# Shaping a nanobody against a Pcc1-like subunit

The surface covered by this nanobody spanned a helix, a loop and a neighbouring strand of the Pcc1-like subunit of the KEOPS complex from Thermoplasmata. Nothing here was measured: every structure and every verdict on binding was a prediction.

Target: MQAIFNLKFKSKEQAEIILKALSPEINKYIPKTKIEITQKEEDIILSITSSQISSLRAACNSYLRWIYTAISVSEIQQ

Starting nanobody: QVQLVESGGGLVQAGGSLRLSCAASRRSSGLKAMAWFRQAPGKEREFVAKIHLKRDIRTYGDSVKGRFTISRDNAEYLVYLQMDSLKPEDTAVYYCAATLRNYLGTRERYFDYWGQGTQVTVSS

Computed backbone of the complex, before any changes:
């Protein structure tokens, strides 16, 4: 089971700030779940794969929460 | 203190495959991630792929997504780059890099250790 998020940011610099802000989320273990990231300039593709729907939901919620927060902070700072 | 040794480079025809290996010294405790970068003549060094050693989170540059696969040996700090569907534009010196930082991004300045590089040449 897989969820794919295509995220477009204002710039490559913003995308890299978002990736750095996701670093605390790396520390959270979610069983039977694989995370893949692709970056193309200002675009980030986040792919989450899990054999369990509950793990997939938990991972999606966790990463999306961090991403929304990071976007809000980065736009204040410009 | 950490030594990275690349291997597996060479000459291959377009459409072919090649597998690179990078071994970190056994006294490389504290490494959080290992990555591949590449530099073609006259160009800036470019991010290729990264794997987080504890969480197995994998990051790819767009130009290689779907063609390259990064992986690691379960028991060692040994990382592989499987390169499939190779193109002439993949011709470069490929560098292994490693970081002590819990860093998800792709900027080379955040990588603390670097190998000497291995040449990959893709002929048409």
């Amino acid at each position: 089971m897989q969820a794919i998020f295509n995220l477009k940011f204002k710039s490559k610099e913003q995308a890299e700030i978002i990736l750095k802000a996701l670093s605390p989320e790396i520390n959270k273990y979610i069983p039977k779940t694989k995370i893949e990231i692709t970056q193309k300039e200002e675009d980030i593709i986040l792919s989450i794969t899990s054999s369990q729907i509950s793990s997939l939901r938990a991972a999606c919620n966790s990463y999306l929460r961090w991403i929304y927060t990071a976007i809000s902070v980065s736009e204040i700072q410009q | 203190q950490v030594q990275l040794v690349e291997s597996g480079g060479g000459l291959v025809q377009a459409g072919g495959s090649l597998r690179l290996s990078c071994a970190a010294s056994r006294r490389s405790s504290g490494l959080k991630a290992m990555a591949w970068f590449r530099q073609a003549p006259g160009k800036e060094r470019e991010f290729v792929a990264k794997i987080h050693l504890k969480r197995d989170i994998r990051t790819y540059g767009d130009s290689v997504k779907g063609r390259f696969t990064i992986s690691r040996d379960n028991a060692e700090y040994l990382v592989y780059l499987q390169m499939d569907s190779l193109k002439p534009e993949d011709t470069a010196v490929y560098y292994c890099a490693a970081t002590l930082r819990n860093y998800l991004g792709t900027r080379e300045r955040y990588f603390d250790y670097w190998g000497q590089g291995t040449q990959v040449t893709v002929s048409s």

Residues were numbered sequentially along each chain, without an antibody numbering scheme. Each design altered the best binder so far, the parent sequence, and was compared with it. At the outset, the model could not place the nanobody reliably on the target.

## 1. D56E/N102F/Y103F

D56E/N102F/Y103F underperformed in silico. It lengthened an acid in CDR2 and made CDR3 more hydrophobic, but the binding mode stayed uncertain, leaving no contacts to explain the result.

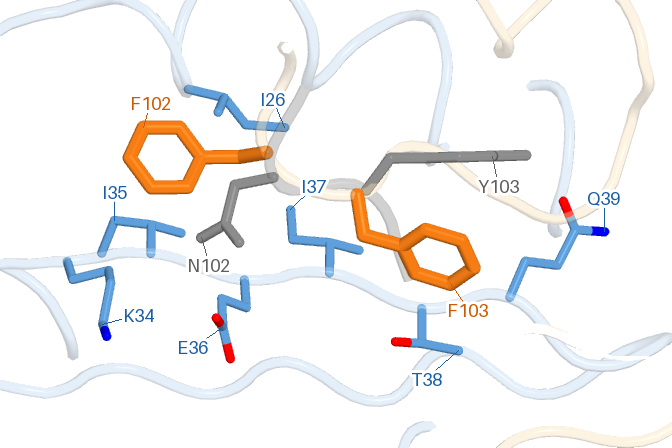
N102F/Y103F with target I26 and K34 to Q39, the old binder overlaid on the new pose; old side chains are gray, new ones orange and target residues blue. Here and below, any dashes link polar atoms that lie close in one sampled model; the discussion ignores those that don't recur across predictions.

## 2. Y110F

Y110F brought a predicted loss. It removed a hydroxyl from CDR3, but with neither version dependably placed, the cause was unclear.

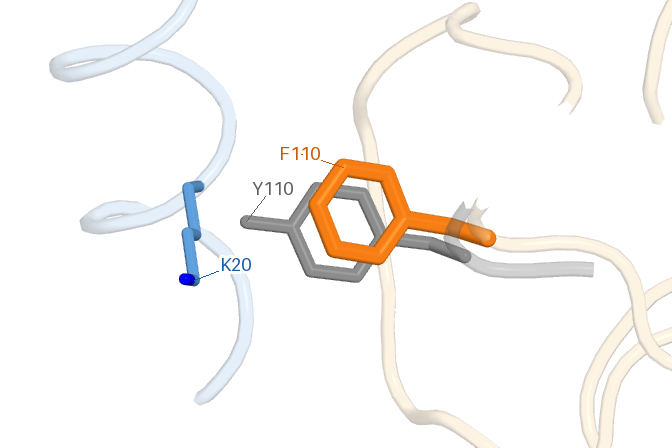
Y110F with target K20.

## 3. R55N/I57T/Y103D

R55N/I57T/Y103D was less likely to bind, by the model. CDR2 gave up a positive charge and a hydrophobic side chain, while CDR3 gained an acid. No trustworthy interface emerged to separate their effects.

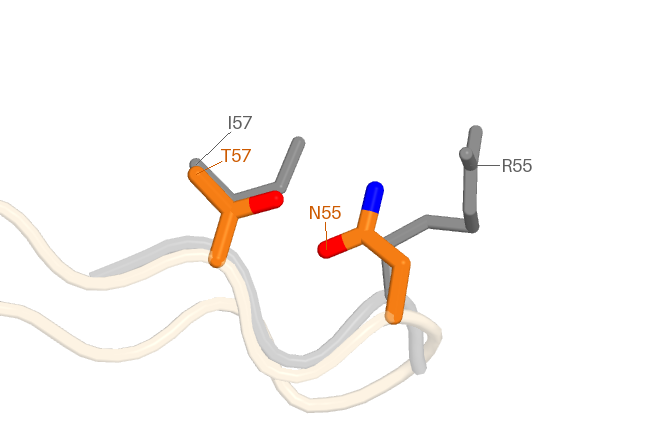
R55N/I57T, the old binder overlaid on the new pose, with no target residue close enough to draw.

## 4. I57L

I57L underperformed in silico. This CDR2 substitution merely moved a branch in the side chain, and the unresolved docking offered no explanation.

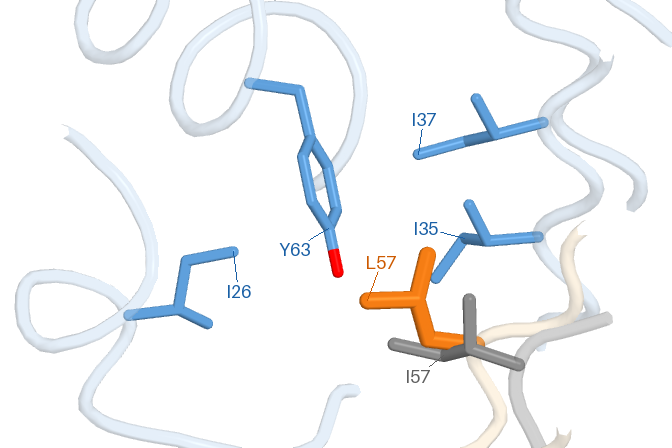
I57L with target I26, I35, I37 and Y63.

## 5. I57F

With I57F came a predicted loss. An aromatic ring here also left the nanobody's position unsettled, and the starting sequence remained the parent.

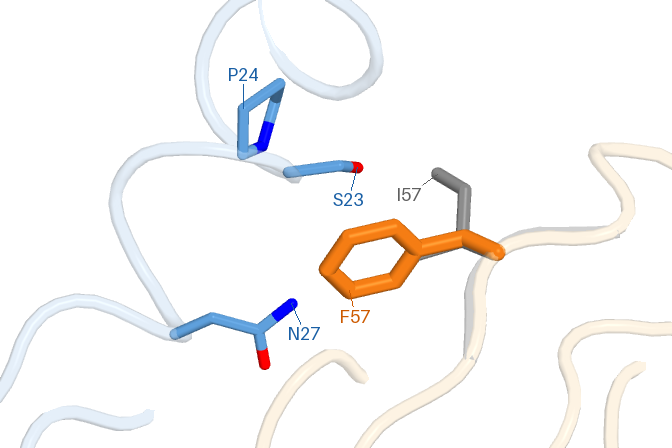
I57F with target S23, P24 and N27, the old binder overlaid on the new pose.

## 6. T59I

T59I outperformed in silico and became the parent sequence. A credible binding mode appeared, with the new CDR2 isoleucine resting against target I37. Exchanging threonine's hydroxyl for hydrocarbon plausibly suited this nonpolar spot on the strand.

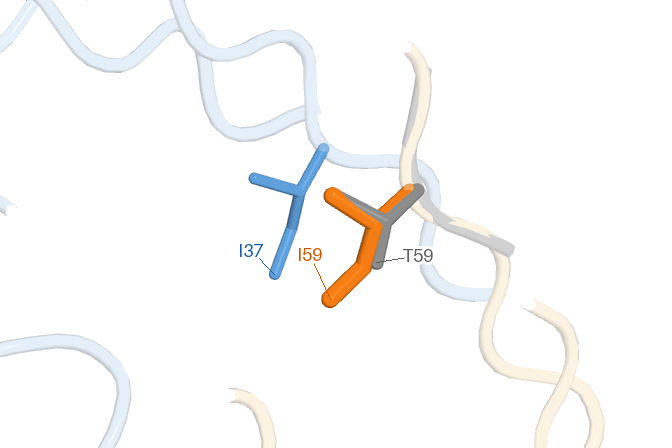
T59I with target I37.

## 7. H52I/I59T/L104F

H52I/I59T/L104F produced a large predicted loss. In the parent, binder H52 had touched target I26, binder I59 had met target I37, and L104 in CDR3 had nestled against target L19, L22 and I26. The placement became unreliable again. Undoing T59I probably contributed, though the substitutions could not be disentangled.

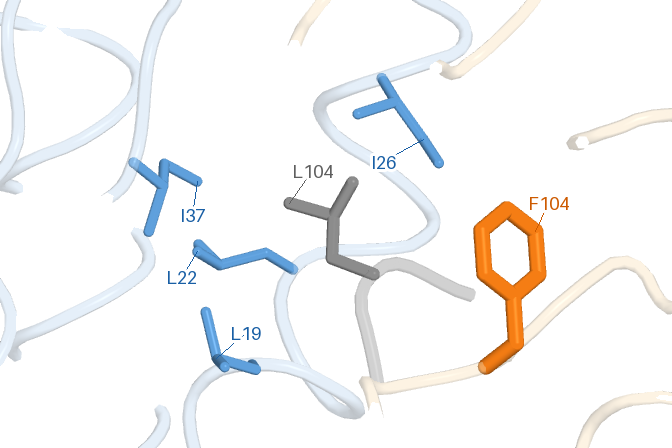
L104F with target L19, L22, I26 and I37, the variant overlaid on the earlier pose.

## 8. L104N

L104N was far less likely to bind, by the model. Leucine's contacts with target L19, L22 and I26 gave way to an uncertain pose. Asparagine is close in size but polar, which suggested that this patch of helix favored hydrocarbon.

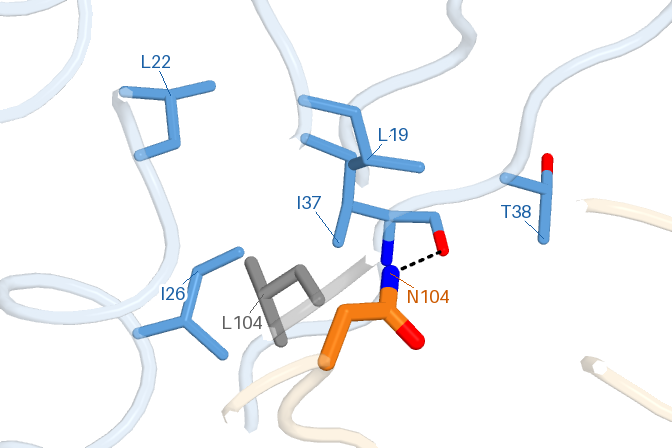
L104N with target L19, L22, I26, I37 and T38.

## 9. I57F/Y103E/L104F

I57F/Y103E/L104F underperformed badly in silico. Binder I57 had lain against target I26 and I35, binder Y103 against target K20, and binder L104 against the hydrophobic patch. No dependable pose survived. The new rings may have fitted poorly, but neither was isolated here.

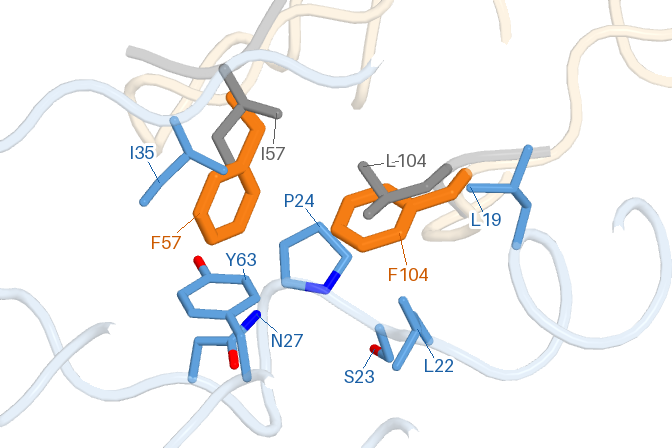
L104F/I57F with target L19, L22, S23, P24, N27, I35 and Y63.

## 10. L104K

L104K led to a steep predicted loss. The model could no longer settle the binder, presumably because a charged amine was a poor partner for target L19, L22 and I26. The T59I design remained the parent sequence.

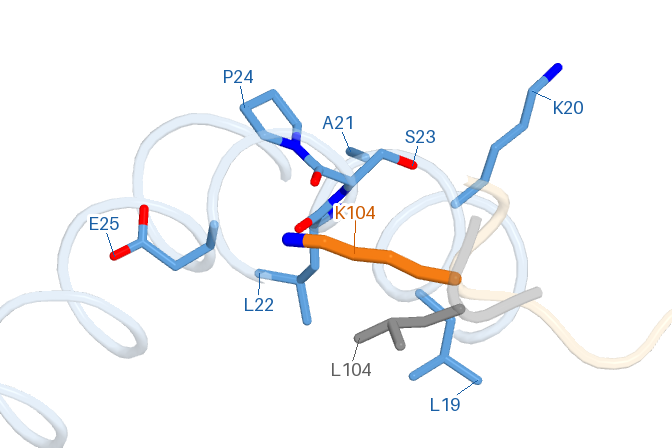
L104K with target L19 to E25, the variant overlaid on the earlier pose.

## 11. N102S/Y103D/G105L

N102S/Y103D/G105L gave a predicted gain and became the parent sequence. In CDR3, G105 had only grazed target L19 and K20, whereas leucine leaned on both and on target E16. Binder S102 kept the backbone hydrogen bond to target S23 and added another bond to it, giving up asparagine's contacts with target I26 and N27. Binder D103 still touched target K20.

Elsewhere, binder K32 formed a salt bridge with target E25, while binder I57 and L104 left target I26. The added hydrophobic surface at position 105 was a plausible contributor, but this design could not apportion credit.

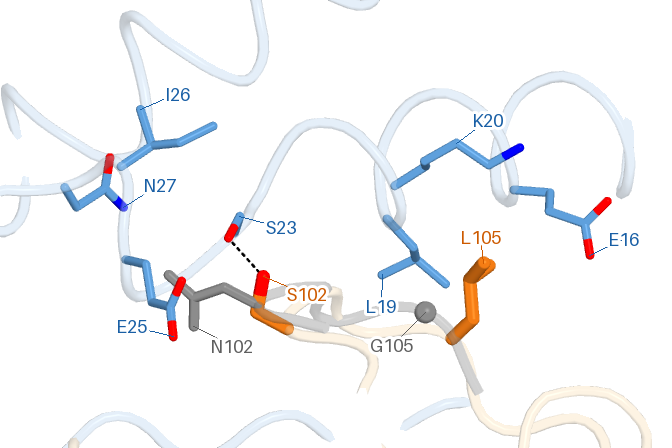
N102S/G105L with target E16, L19, K20, S23, E25, I26 and N27.

## 12. R107S

R107S performed about the same in silico and was not kept. The CDR3 arginine had formed a salt bridge with target E16, while serine made no lasting contact. That charge pair seemed dispensable, perhaps because water competed for both partners.

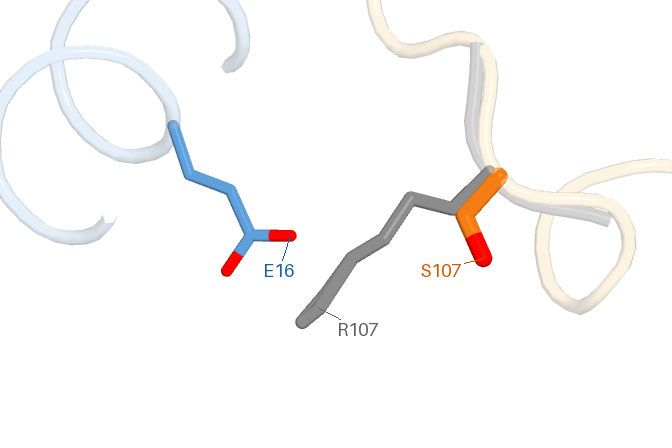
R107S with target E16.

## 13. I59M

I59M left predicted binding essentially unchanged, so the parent sequence stood. Methionine still covered target I37, suggesting that another nonpolar chain could serve. Binder D62 lost its backbone hydrogen bond with target Q39, and binder L104 its contact with target I37, at no evident cost.

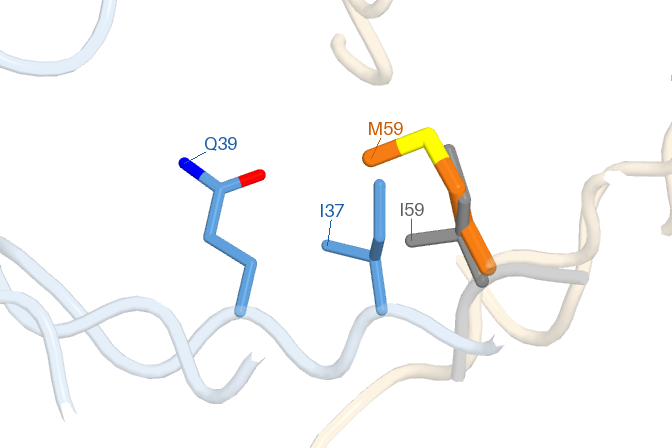
I59M with target I37 and Q39.

## 14. H52L

H52L was more likely to bind, by the model, and became the parent sequence. The CDR2 histidine had rested on target P24, yet leucine only brushed target N27, so its own contacts hardly explained the gain.

The benefit may have come from its neighbours settling differently. Binder I57 moved from target P24 to I26. Binder R55 lay against target N27 and shifted its hydrogen bond from that residue's backbone to K28's. The salt bridge between binder K32 and target E25 disappeared.

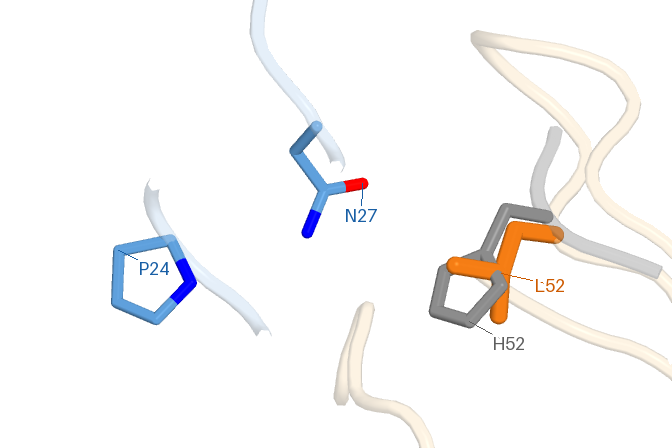
H52L with target P24 and N27.

## 15. L105G

L105G underperformed in silico. Glycine made a backbone hydrogen bond with target L19 but gave up leucine's packing against target L19 and K20. Binder R55 and I57 also lost their newly acquired contacts. This lone reversal supported a role for leucine in design 11, probably by covering nonpolar surface, including the hydrocarbon stem of the target lysine.

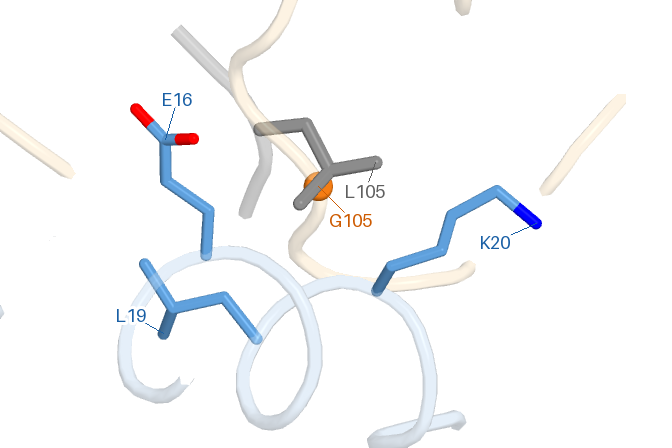
L105G with target E16, L19 and K20.

## 16. L52P/I57F/L104F

A large predicted loss followed L52P/I57F/L104F. Binder P52 had no persistent contact, and binder F57 traded target I26 for I37 and Y63 while keeping I35. Binder L104 had reached target L19, L22, S23, I26 and I37, with a backbone hydrogen bond to S23; phenylalanine retained only L19 and L22. Binder R101 also approached the like charge of target K20. Any of these changes could have contributed.

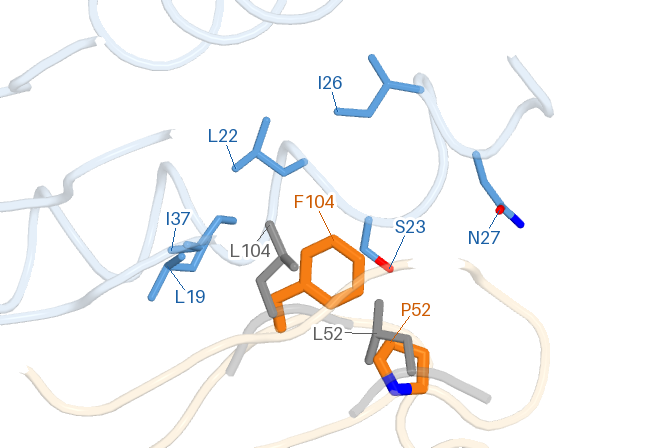
L104F/L52P with target L19, L22, S23, I26, N27 and I37.

## 17. I59L/L105I/Y110V

I59L/L105I/Y110V fell far behind the parent sequence in silico. Binder L59 kept target I37 but lost Q39, and binder I105 slid from target L19 toward E16. Binder V110 lost the tyrosine's packing and hydrogen bond with target E16. A new salt bridge between binder D62 and target K40 evidently did not compensate, and binder R101 again neared target K20. No single cause could be assigned.

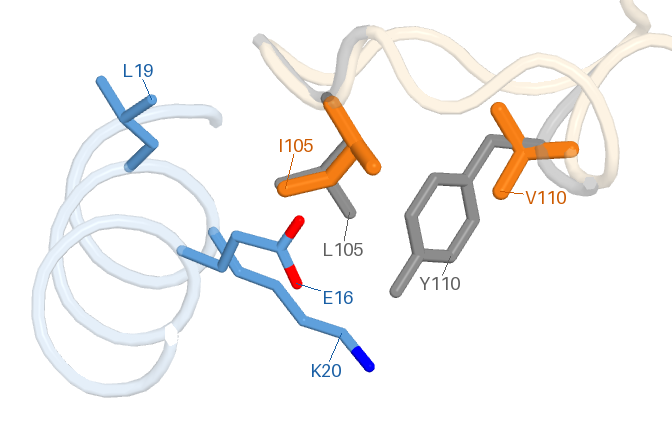
L105I/Y110V with target E16, L19 and K20.

## 18. L104F

L104F alone was much less likely to bind, by the model. The ring kept target L19, L22 and I37 and picked up P24, but lost I26 and both the packing and the hydrogen bond with S23. Binder I57 also left target I26, and binder S102 lost its backbone bond to target N27. Hydrophobicity was apparently insufficient: the site seemed to require leucine's size and shape too.

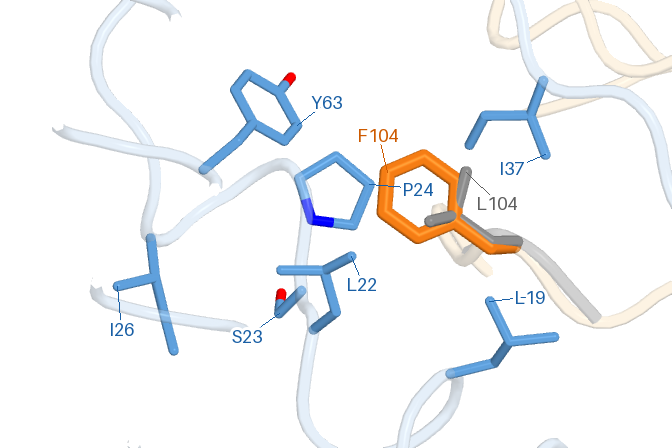
L104F with target L19, L22, S23, P24, I26, I37 and Y63.

## What the predictions favored

The best sequence was design 14, carrying H52L/T59I/N102S/Y103D/G105L. It far outperformed the start in silico and had a confidently modelled interface.

Final nanobody: QVQLVESGGGLVQAGGSLRLSCAASRRSSGLKAMAWFRQAPGKEREFVAKILLKRDIRIYGDSVKGRFTISRDNAEYLVYLQMDSLKPEDTAVYYCAATLRSDLLTRERYFDYWGQGTQVTVSS

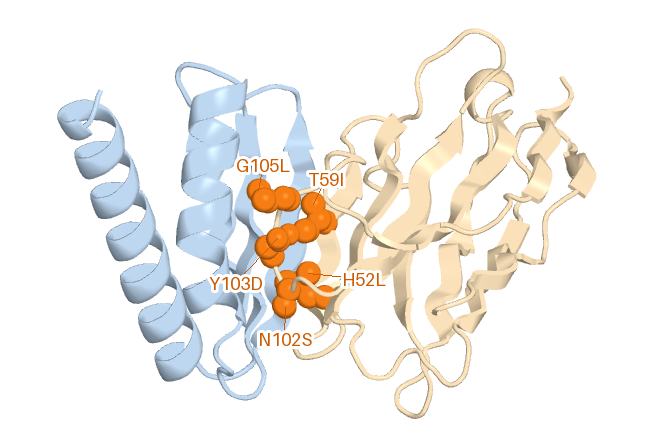
The final complex, with the target pale blue, the binder pale orange and side chains differing from the start as orange spheres.

Along the target's helix, the predictions favored leucine at binder position 104, seated among target L19, L22, S23, I26 and I37, and another at 105, covering target L19 and K20. Binder S102 hydrogen-bonded to target N27, and binder Y110 to target E16.

Along the strand, they favored isoleucine or methionine at binder position 59 against target I37, with binder I57 spanning target I26 and I35. Binder R58, Y60 and D62 paired backbone to backbone with target I35, I37 and Q39. Binder R55 gripped the target backbone around K28, apparently helped by leucine at binder position 52.

The salt bridge from binder R107 appeared optional. The choices to avoid were threonine at binder position 59, glycine at 105 and, above all, polar, charged or aromatic replacements for the leucine at 104.